Mutating an antibody Fv against an HTH gntR-type domain-containing protein

The target is an HTH gntR-type domain-containing protein from Pseudomonadota, possibly a single domain of it: MEGVSTQQIVEKVWLSIAERRLRPGVQLKEEKMAEIFDVSRARIRQALASLKREGLVDILPNRGAFVCKLLSGKPGMFSL

The starting Fv, numbered sequentially along each chain: VH: QVQLVQSGAEVKKPGASVKVSCKASGYISRFDKIHWVRQAPGQGLEWMGEIGIGRDFLNYNEKFKSRVTMTRDTSTSTVYMELSSLRSEDTAVYYCARSAPPNTMALWGQGTTVTVSS VL: DIQMTQSPSSLSASVGDRVTITCRASQGIDDALAWYQQKPGKAPKLLIYSASTLHTGVPSRFSGSGSGTDFTFTISSLQPEDIATYYCQQSFDTPLTFGQGTKLEIK

A model of the two together, with the target as the first chain:
């Protein structure tokens, strides 16, 4: 029925974060994600739970899901 | 041309500790994680834990939680895994690996052999 | 913890054969499943992720399918360089877990 898997959503969100299309601290709204990916809100909730387990998203009670903040400081050899 | 280069082989006695380094050369995103996976001789792969590169994120396999410490030094692009109270069954090759895509390890270090013997 | 069970533990096949390896998860993991190839003395090499997505540079004779609990890895026409041990790995939840491995040999 749904053409986009949970893992595909996770991968696309991760890529958007890595390529800076989604900034640290930005809210990921269920309704908008469901529209973008053309999937159920239940599928989006599964994807957000997976992103939380990855440490890419914080889920705040009654506030929603947010892209995790980065640590401050000098990156060394790591790019950004 | 990204590489993960690990420190050299170690021989340890039971009860000692070992600290293995994993240095990144080239691009690693601040959102990436480094995993540690070990493989005892003739055995399969066992995940030990993960540490975030640019995030305050640390997650240990419960099996190792009391004995493992993972740290990072962003100024040298290096992560470390320290395993204490070594036993003979800790003899293994220890790998670091970058997860990209998430929880999928596309880039691996060459491995570090740790031998624990009397 | 999610247990991953691979079948078979070892396999012997001829060059040109179609080879199939299966992997079963102890609970549903959607398509969060990767396949690795490991040759003696080397680190594992990622072949497939998200159950069916070929990693960059991996030959098209390798494929994967499945979702939920049952997954299949296929080599459509076995080549001599495919001698290795193959592992599945669930990427659904931590602790990340691997199947016990399948050693593939040429007859």

All structures and binding outcomes here come from computed models of the complex, and none is measured.

Trial 1 makes VH Phe31Ser and Arg55Pro with VL Ala32Thr and Tyr49Phe. As a result, predicted affinity falls sharply. In the starting design, VH Phe31 rests against target Ile17, Leu56 and Leu70, VH Arg55 hydrogen-bonds to the backbone of target Gly55, and VL Tyr49 hydrogen-bonds to target Glu11. The variant cannot be placed reliably, but losing a hydrophobic ring and hydrogen-bond donors together is a plausible cause. The starting design stays.

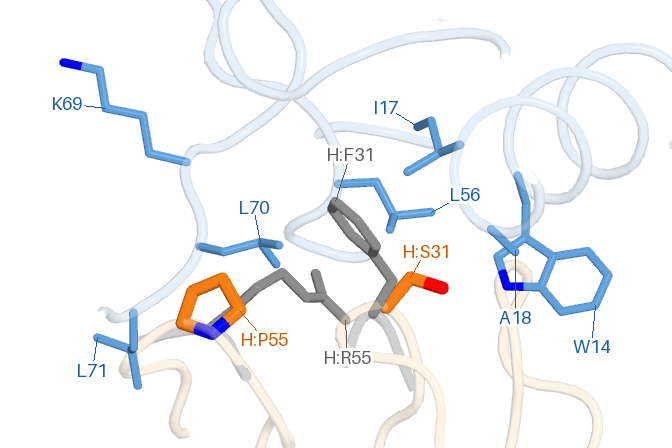
VH Phe31Ser and Arg55Pro, laid onto the earlier pose near target Ile17, Leu56 and Leu70, with old side chains gray, new ones orange and target residues blue. In every panel, a dashed line is a polar contact in that particular model; some don't hold up in repeat predictions, and the text doesn't count them.

Trial 2 introduces VH Ser29Phe, Arg30Thr, Phe31Tyr and Ser99Pro. Modelled binding is greatly improved. In CDR-H1, Ser29 only grazes target Ala18, whereas Phe29 lies against both Ile17 and Ala18. VH Thr30 keeps target Leu70 and adds Leu80, and VH Tyr31 keeps the old ring's contacts while hydrogen-bonding to the backbone of target Cys68. VH Pro99 just reaches target Trp14. Fuller coverage of this nonpolar surface probably helps, though no mutation is isolated. All four carry forward.

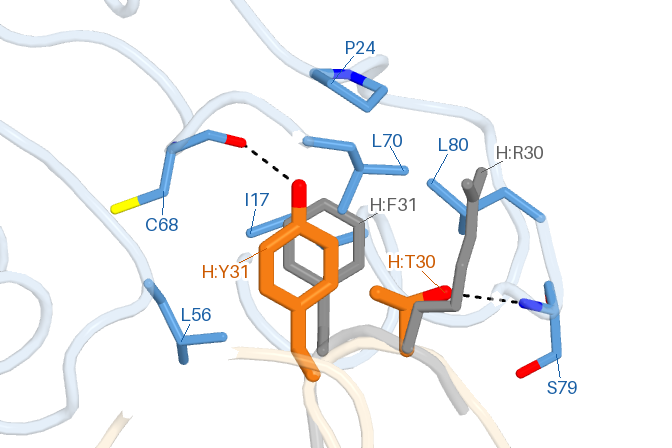
VH Phe31Tyr and Arg30Thr beside target Ile17, Leu56, Cys68, Leu70 and Leu80.

Trial 3 combines VH Tyr27Lys, Tyr31Phe, Glu50Tyr and Asp56Gln, which probably leave the binder holding the target far less tightly. VH Phe31 lacks the hydroxyl to bond with target Cys68, while Glu50Tyr removes an acid close to target Glu54 but adds bulk. VH Tyr27 and Asp56 make only glancing contacts beforehand. With no dependable model of the variant, the cause is unclear, and the set is dropped.

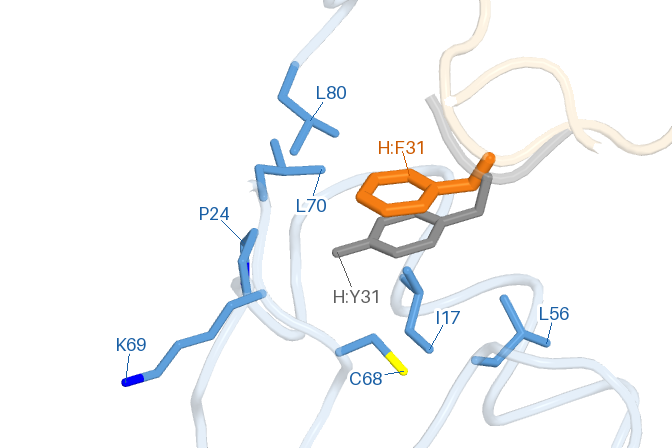
VH Tyr31Phe, laid onto the earlier pose near target Ile17, Leu56, Cys68 and Leu70.

Trial 4 makes VH Tyr27Asp, Phe29Thr, Phe57Lys and Ala100Gly. Predicted affinity decreases steeply. In the best design so far, VH Phe29 covers target Ile17 and Ala18, VH Phe57 lies over target Glu54 and Gly55, and VH Ala100 meets target Trp14. The new pose is uncertain, but the mutations strip away rings and a methyl group, so lost packing is a reasonable guess. None is kept.

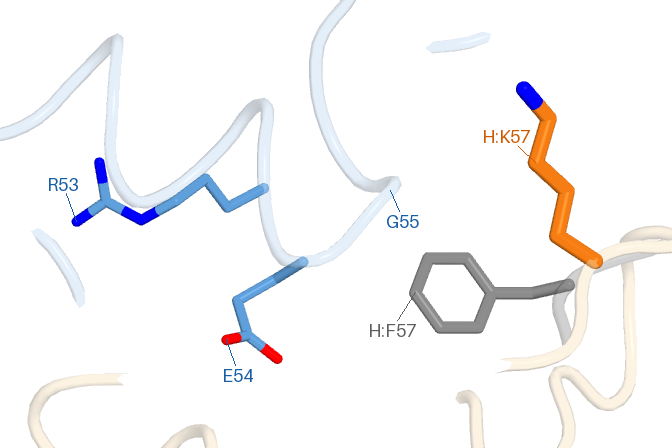
VH Phe57Lys, laid onto the earlier pose near target Arg53, Glu54 and Gly55.

When trial 5 puts VH Gly54Gln, Arg55Lys and Pro99Val and VL Phe92Trp into the best design so far, predicted binding is severely weakened. Of the replaced residues, only VH Arg55 has a firm contact, its hydrogen bond to the backbone of target Gly55. Lysine keeps the charge but may not reproduce that geometry, and replacing glycine and proline could reshape the loops. No trustworthy pose emerges to test either idea, and the variant is discarded.

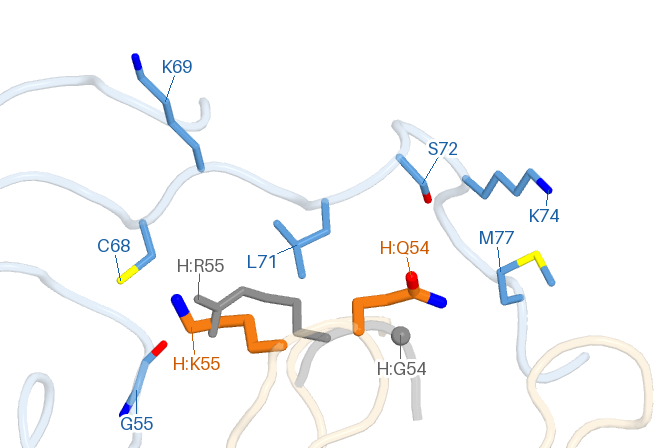
VH Arg55Lys and Gly54Gln near target Gly55, Lys69 and Leu71.

Trial 6 pairs VH Phe29Ser and Pro102His with VL Tyr49Trp and Phe92Tyr, probably leaving the binder much less tightly bound. Serine is too small to cover target Ile17 and Ala18 as VH Phe29 does. In CDR-H3, Pro102 fits against target Trp14 and Glu54, where histidine may be too bulky, and VL Tyr49Trp removes a hydroxyl at target Glu11. These are inferences, since the variant's placement is unresolved. The set is rejected.

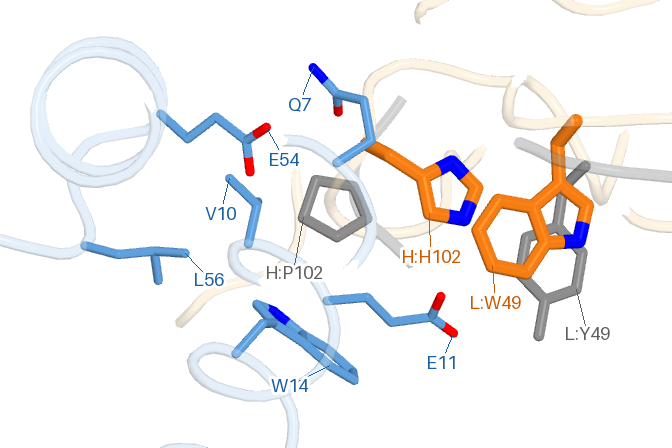
VH Pro102His and VL Tyr49Trp near target Glu11, Trp14 and Glu54.

Trial 7 makes VH Tyr27Lys, Thr30Tyr, Gly54Ser and Thr104Ile. As a result, computed affinity increases. VH Tyr30 stays against target Leu70 and trades threonine's contact with Leu80 for a hydrogen bond to the backbone of Leu71. VH Ile104 brushes target Glu11, while VH Lys27 and Ser54 have no stable partners. The new bond to the target's loop is the most visible gain, although the credit belongs to the group. All four carry forward.

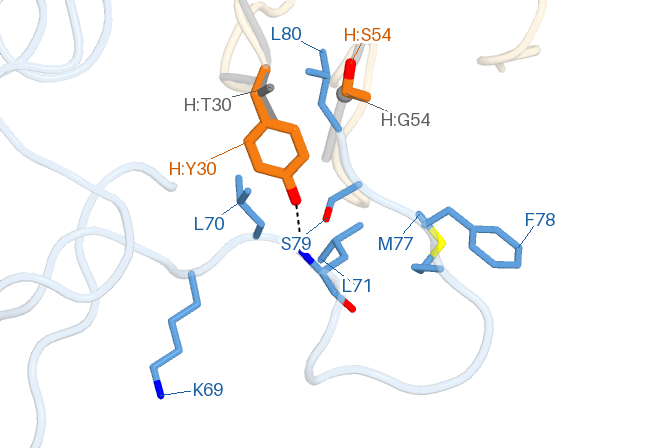
VH Thr30Tyr and Gly54Ser near target Leu70, Leu71 and Leu80.

Trial 8 introduces VH Tyr31Phe and Phe57Tyr with VL Tyr49Asp and Ser50Gly. Predicted binding is greatly weakened. VL Asp49 puts a negative charge beside target Glu11, and VL Gly50 loses serine's hydrogen bond to that same acid, both plausible penalties. The binder also shifts: VH Phe31 leaves target Ile17 and Cys68 for Trp14 and Leu71, VH Tyr57 slips off target Glu54 and Gly55, and VH Phe29 loses target Ile17. The mutations are dropped.

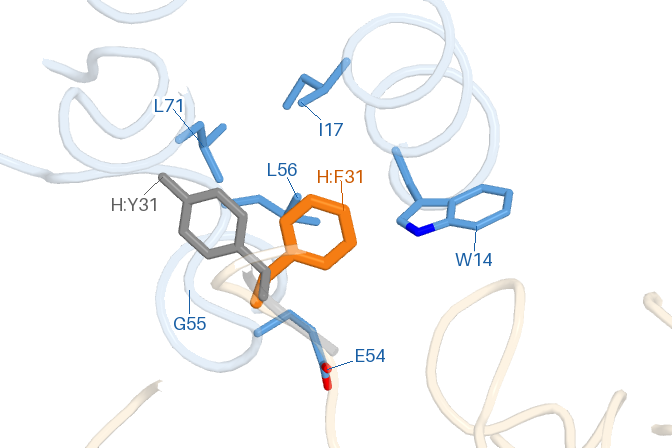
VH Tyr31Phe near target Trp14, Ile17, Leu56 and Leu71, with the old binder laid onto the new pose.

Trial 9 combines VH Phe29Ser, Tyr30Thr, Lys33Leu and Ala100Phe, which probably make binding far looser. VH Lys33 forms a salt bridge with target Glu54 and hydrogen-bonds to its backbone, and a leucine side chain can do neither. The rings at VH 29 and 30 go too, and VH Phe100 may crowd target Trp14. The modelled complex is too uncertain to separate these effects, and nothing is retained.

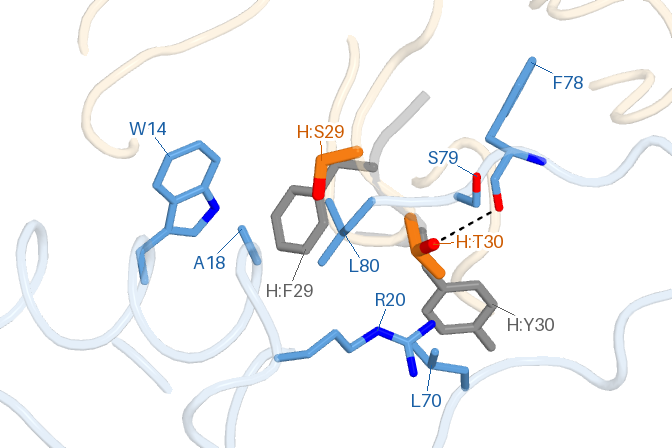
VH Tyr30Thr and Phe29Ser near target Trp14, Ala18 and Leu70.

Trial 10 makes VH Ser54Leu and Asp56Val with VL Tyr49Ala and Asp93Trp. Predicted affinity decreases. Neither VH position holds a lasting contact before or after. VL Trp93 settles against target Arg53, which the aspartate only skims, but VL Ala49 no longer reaches target Glu11. The loss of this framework tyrosine may outweigh the new packing. The best design so far is unchanged.

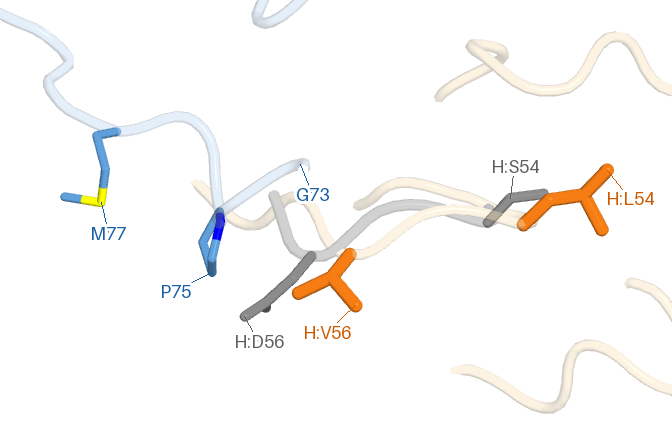
VH Asp56Val and Ser54Leu near target Gly73, Pro75 and Met77.

When trial 11 introduces VH Tyr31His and VL Ala32Ser, modelled binding is much weaker. VH His31 keeps target Leu56 but loses Ile17 and Cys68, including the backbone hydrogen bond, and neighboring VH Phe29 also leaves target Ile17. VL Ser32 makes only faint contact with target Gln7, where alanine sits snugly. A smaller, more polar ring seems poorly suited to the hydrophobic patch, though the VL mutation may contribute. Both are discarded.

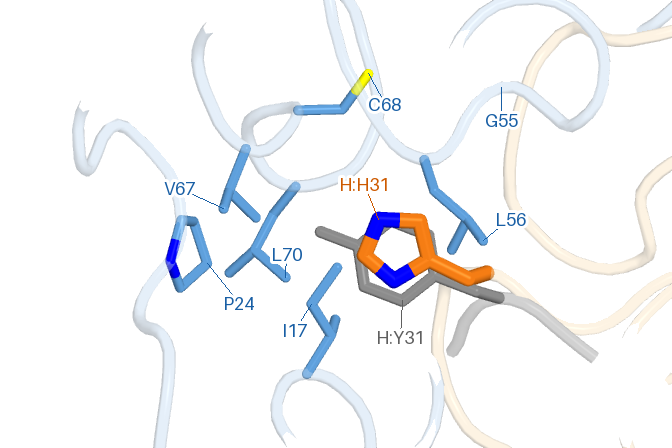
VH Tyr31His near target Ile17, Leu56 and Cys68.

Trial 12 makes VH Arg55Phe and Pro102Gln, probably leaving the binder with a far weaker hold. Phenylalanine has no side-chain donor to replace the bond from VH Arg55 to the backbone of target Gly55. Glutamine swaps the compact ring of VH Pro102, against target Trp14 and Glu54, for a flexible polar chain. Either could matter, as no convincing pose is found. Neither is kept.

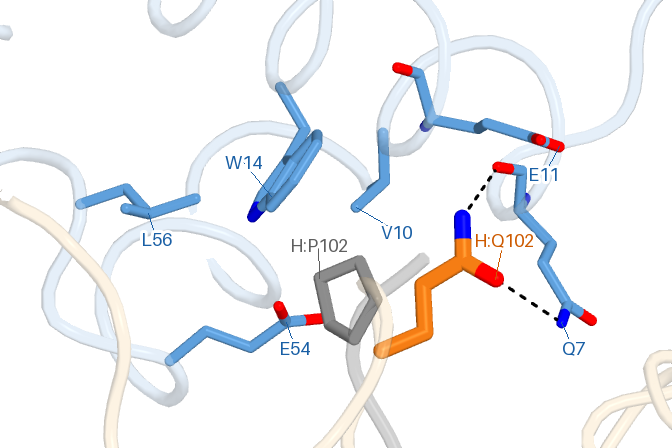
VH Pro102Gln near target Val10, Trp14 and Glu54.

Trial 13 combines VH Phe57Arg, Pro101His and Pro102His with VL Asp31Asn. As a result, expected affinity drops sharply. Both CDR-H3 prolines lie against target Trp14, with Pro101 also meeting target Glu11, and they likely stiffen the loop in a shape that histidines would not hold. The ring of VH Phe57 is also lost from target Glu54 and Gly55. The variant's orientation remains undetermined, and it is set aside.

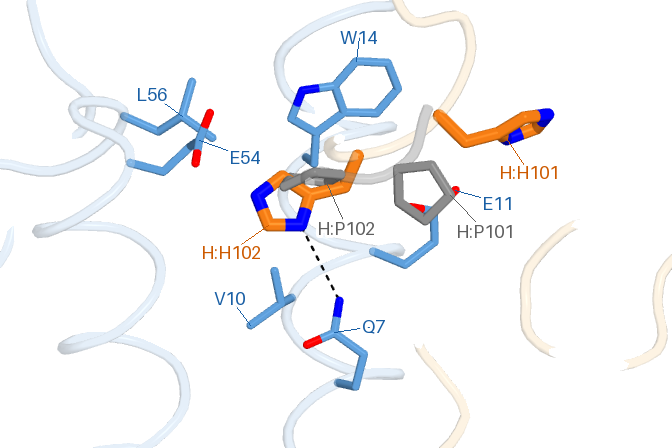
VH Pro102His and Pro101His near target Glu11, Trp14 and Glu54.

Trial 14 introduces VH Lys33Arg and Phe57Asn with VL Asp31Asn and Ser50His. Predicted binding is severely weakened. VH Arg33 keeps the positive charge, but its larger head may not fit target Glu54, where VH Phe57 is also removed. The VL mutations alter the hydrogen-bond partners of target Ser5 and Glu11. Without a reliable structure, blame cannot be assigned, and the set is dropped.

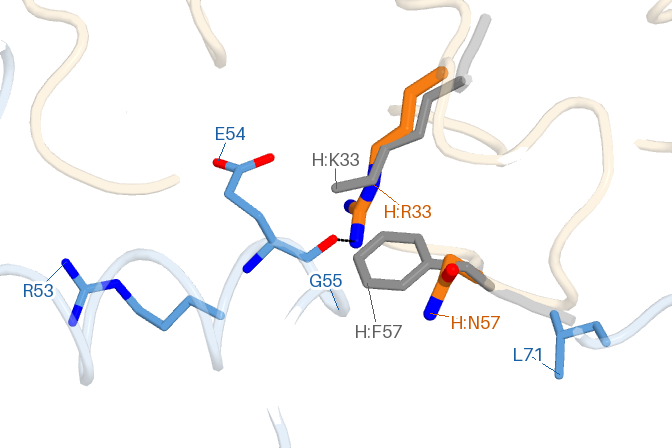
VH Lys33Arg and Phe57Asn near target Arg53, Glu54 and Gly55.

Trial 15 pairs VH Tyr31Phe with VL Ser50Tyr, which probably leaves the binder holding the target more tightly. VH Phe31 gives up the hydrogen bond to target Cys68 but keeps Ile17, Leu56 and Cys68 and adds Leu70. In CDR-L2, Tyr50 exchanges serine's bond to target Glu11 for one to the backbone of target Gln7, and lies along Gln7, Gln8 and Glu11. Broader helix coverage may explain the gain. Tyr31Phe also appears in trials 3 and 8, so those losses may owe more to its companions. Both mutations carry forward.

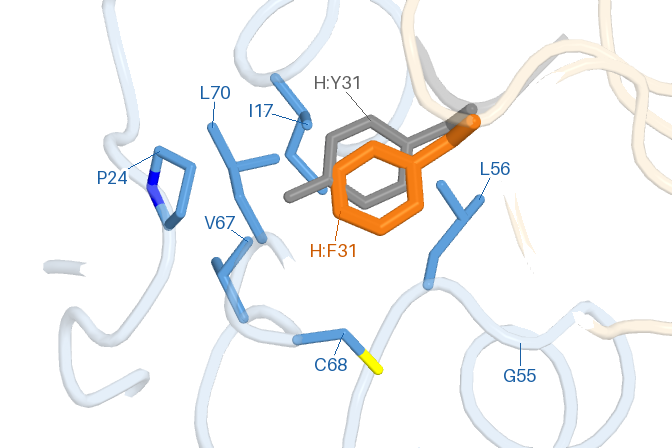
VH Tyr31Phe near target Ile17, Leu56, Cys68 and Leu70.

Trial 16 makes VH Ala100Pro, Pro101Ile and Pro102Lys with VL Tyr49Leu. Computed affinity decreases steeply. This rewrites the CDR-H3 stretch that rests on target Trp14 and removes the hydrogen bond from VL Tyr49 to target Glu11. The variant has no settled binding mode, but a distorted loop is a plausible explanation. The mutations are not kept.

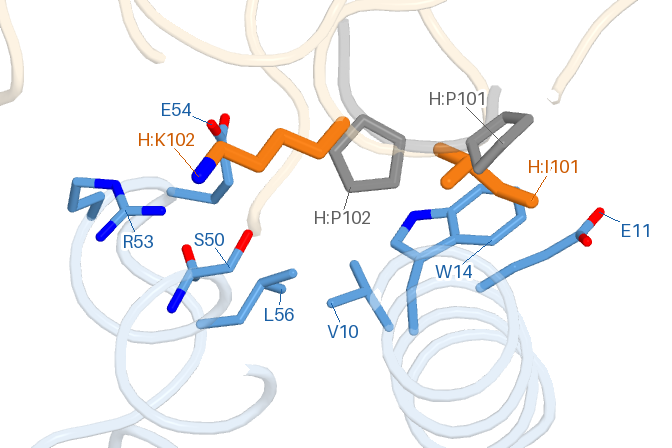
VH Pro102Lys and Pro101Ile, laid onto the earlier pose near target Glu11, Trp14 and Glu54.

The best design overall comes from trial 15, with a confidently modelled interface and far stronger predicted binding than the start. It carries VH Tyr27Lys, Ser29Phe, Arg30Tyr, Gly54Ser, Ser99Pro and Thr104Ile, plus VL Ser50Tyr.

Its sequence is: VH: QVQLVQSGAEVKKPGASVKVSCKASGKIFYFDKIHWVRQAPGQGLEWMGEIGISRDFLNYNEKFKSRVTMTRDTSTSTVYMELSSLRSEDTAVYYCARPAPPNIMALWGQGTTVTVSS VL: DIQMTQSPSSLSASVGDRVTITCRASQGIDDALAWYQQKPGKAPKLLIYYASTLHTGVPSRFSGSGSGTDFTFTISSLQPEDIATYYCQQSFDTPLTFGQGTKLEIK

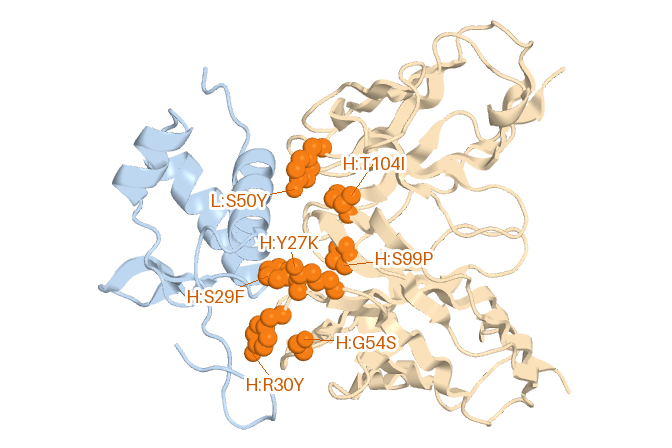
The final complex, with the target pale blue, the binder pale orange and side chains that differ from the start as orange spheres.

The predictions favor aromatic residues at VH 29 to 31 over target Ile17, Ala18, Leu56, Cys68 and Leu70, with tyrosine at VH 30 bonding to the target's Leu71 backbone and phenylalanine or tyrosine at VH 31. They favor compact VH Ala100, Pro101 and Pro102 against target Trp14. Around target Glu54 and Gly55, the preferred design keeps the salt bridge from VH Lys33, hydrogen bonds from VH Arg55 and Asn103, and the ring of VH Phe57. Along the target helix bearing Gln7, Gln8 and Glu11, it has tyrosines at VL 49 and 50, with VL Asp31 and Ala32 also meeting target Gln7.

Because mutations come in groups, individual preferences remain inferences. With that limit, the predictions argue against small or more polar replacements for the rings at VH 29, 31 and 57, disturbing the CDR-H3 prolines at 101 and 102, replacing VH Lys33 or Arg55 even with another base, and placing an acid beside target Glu11.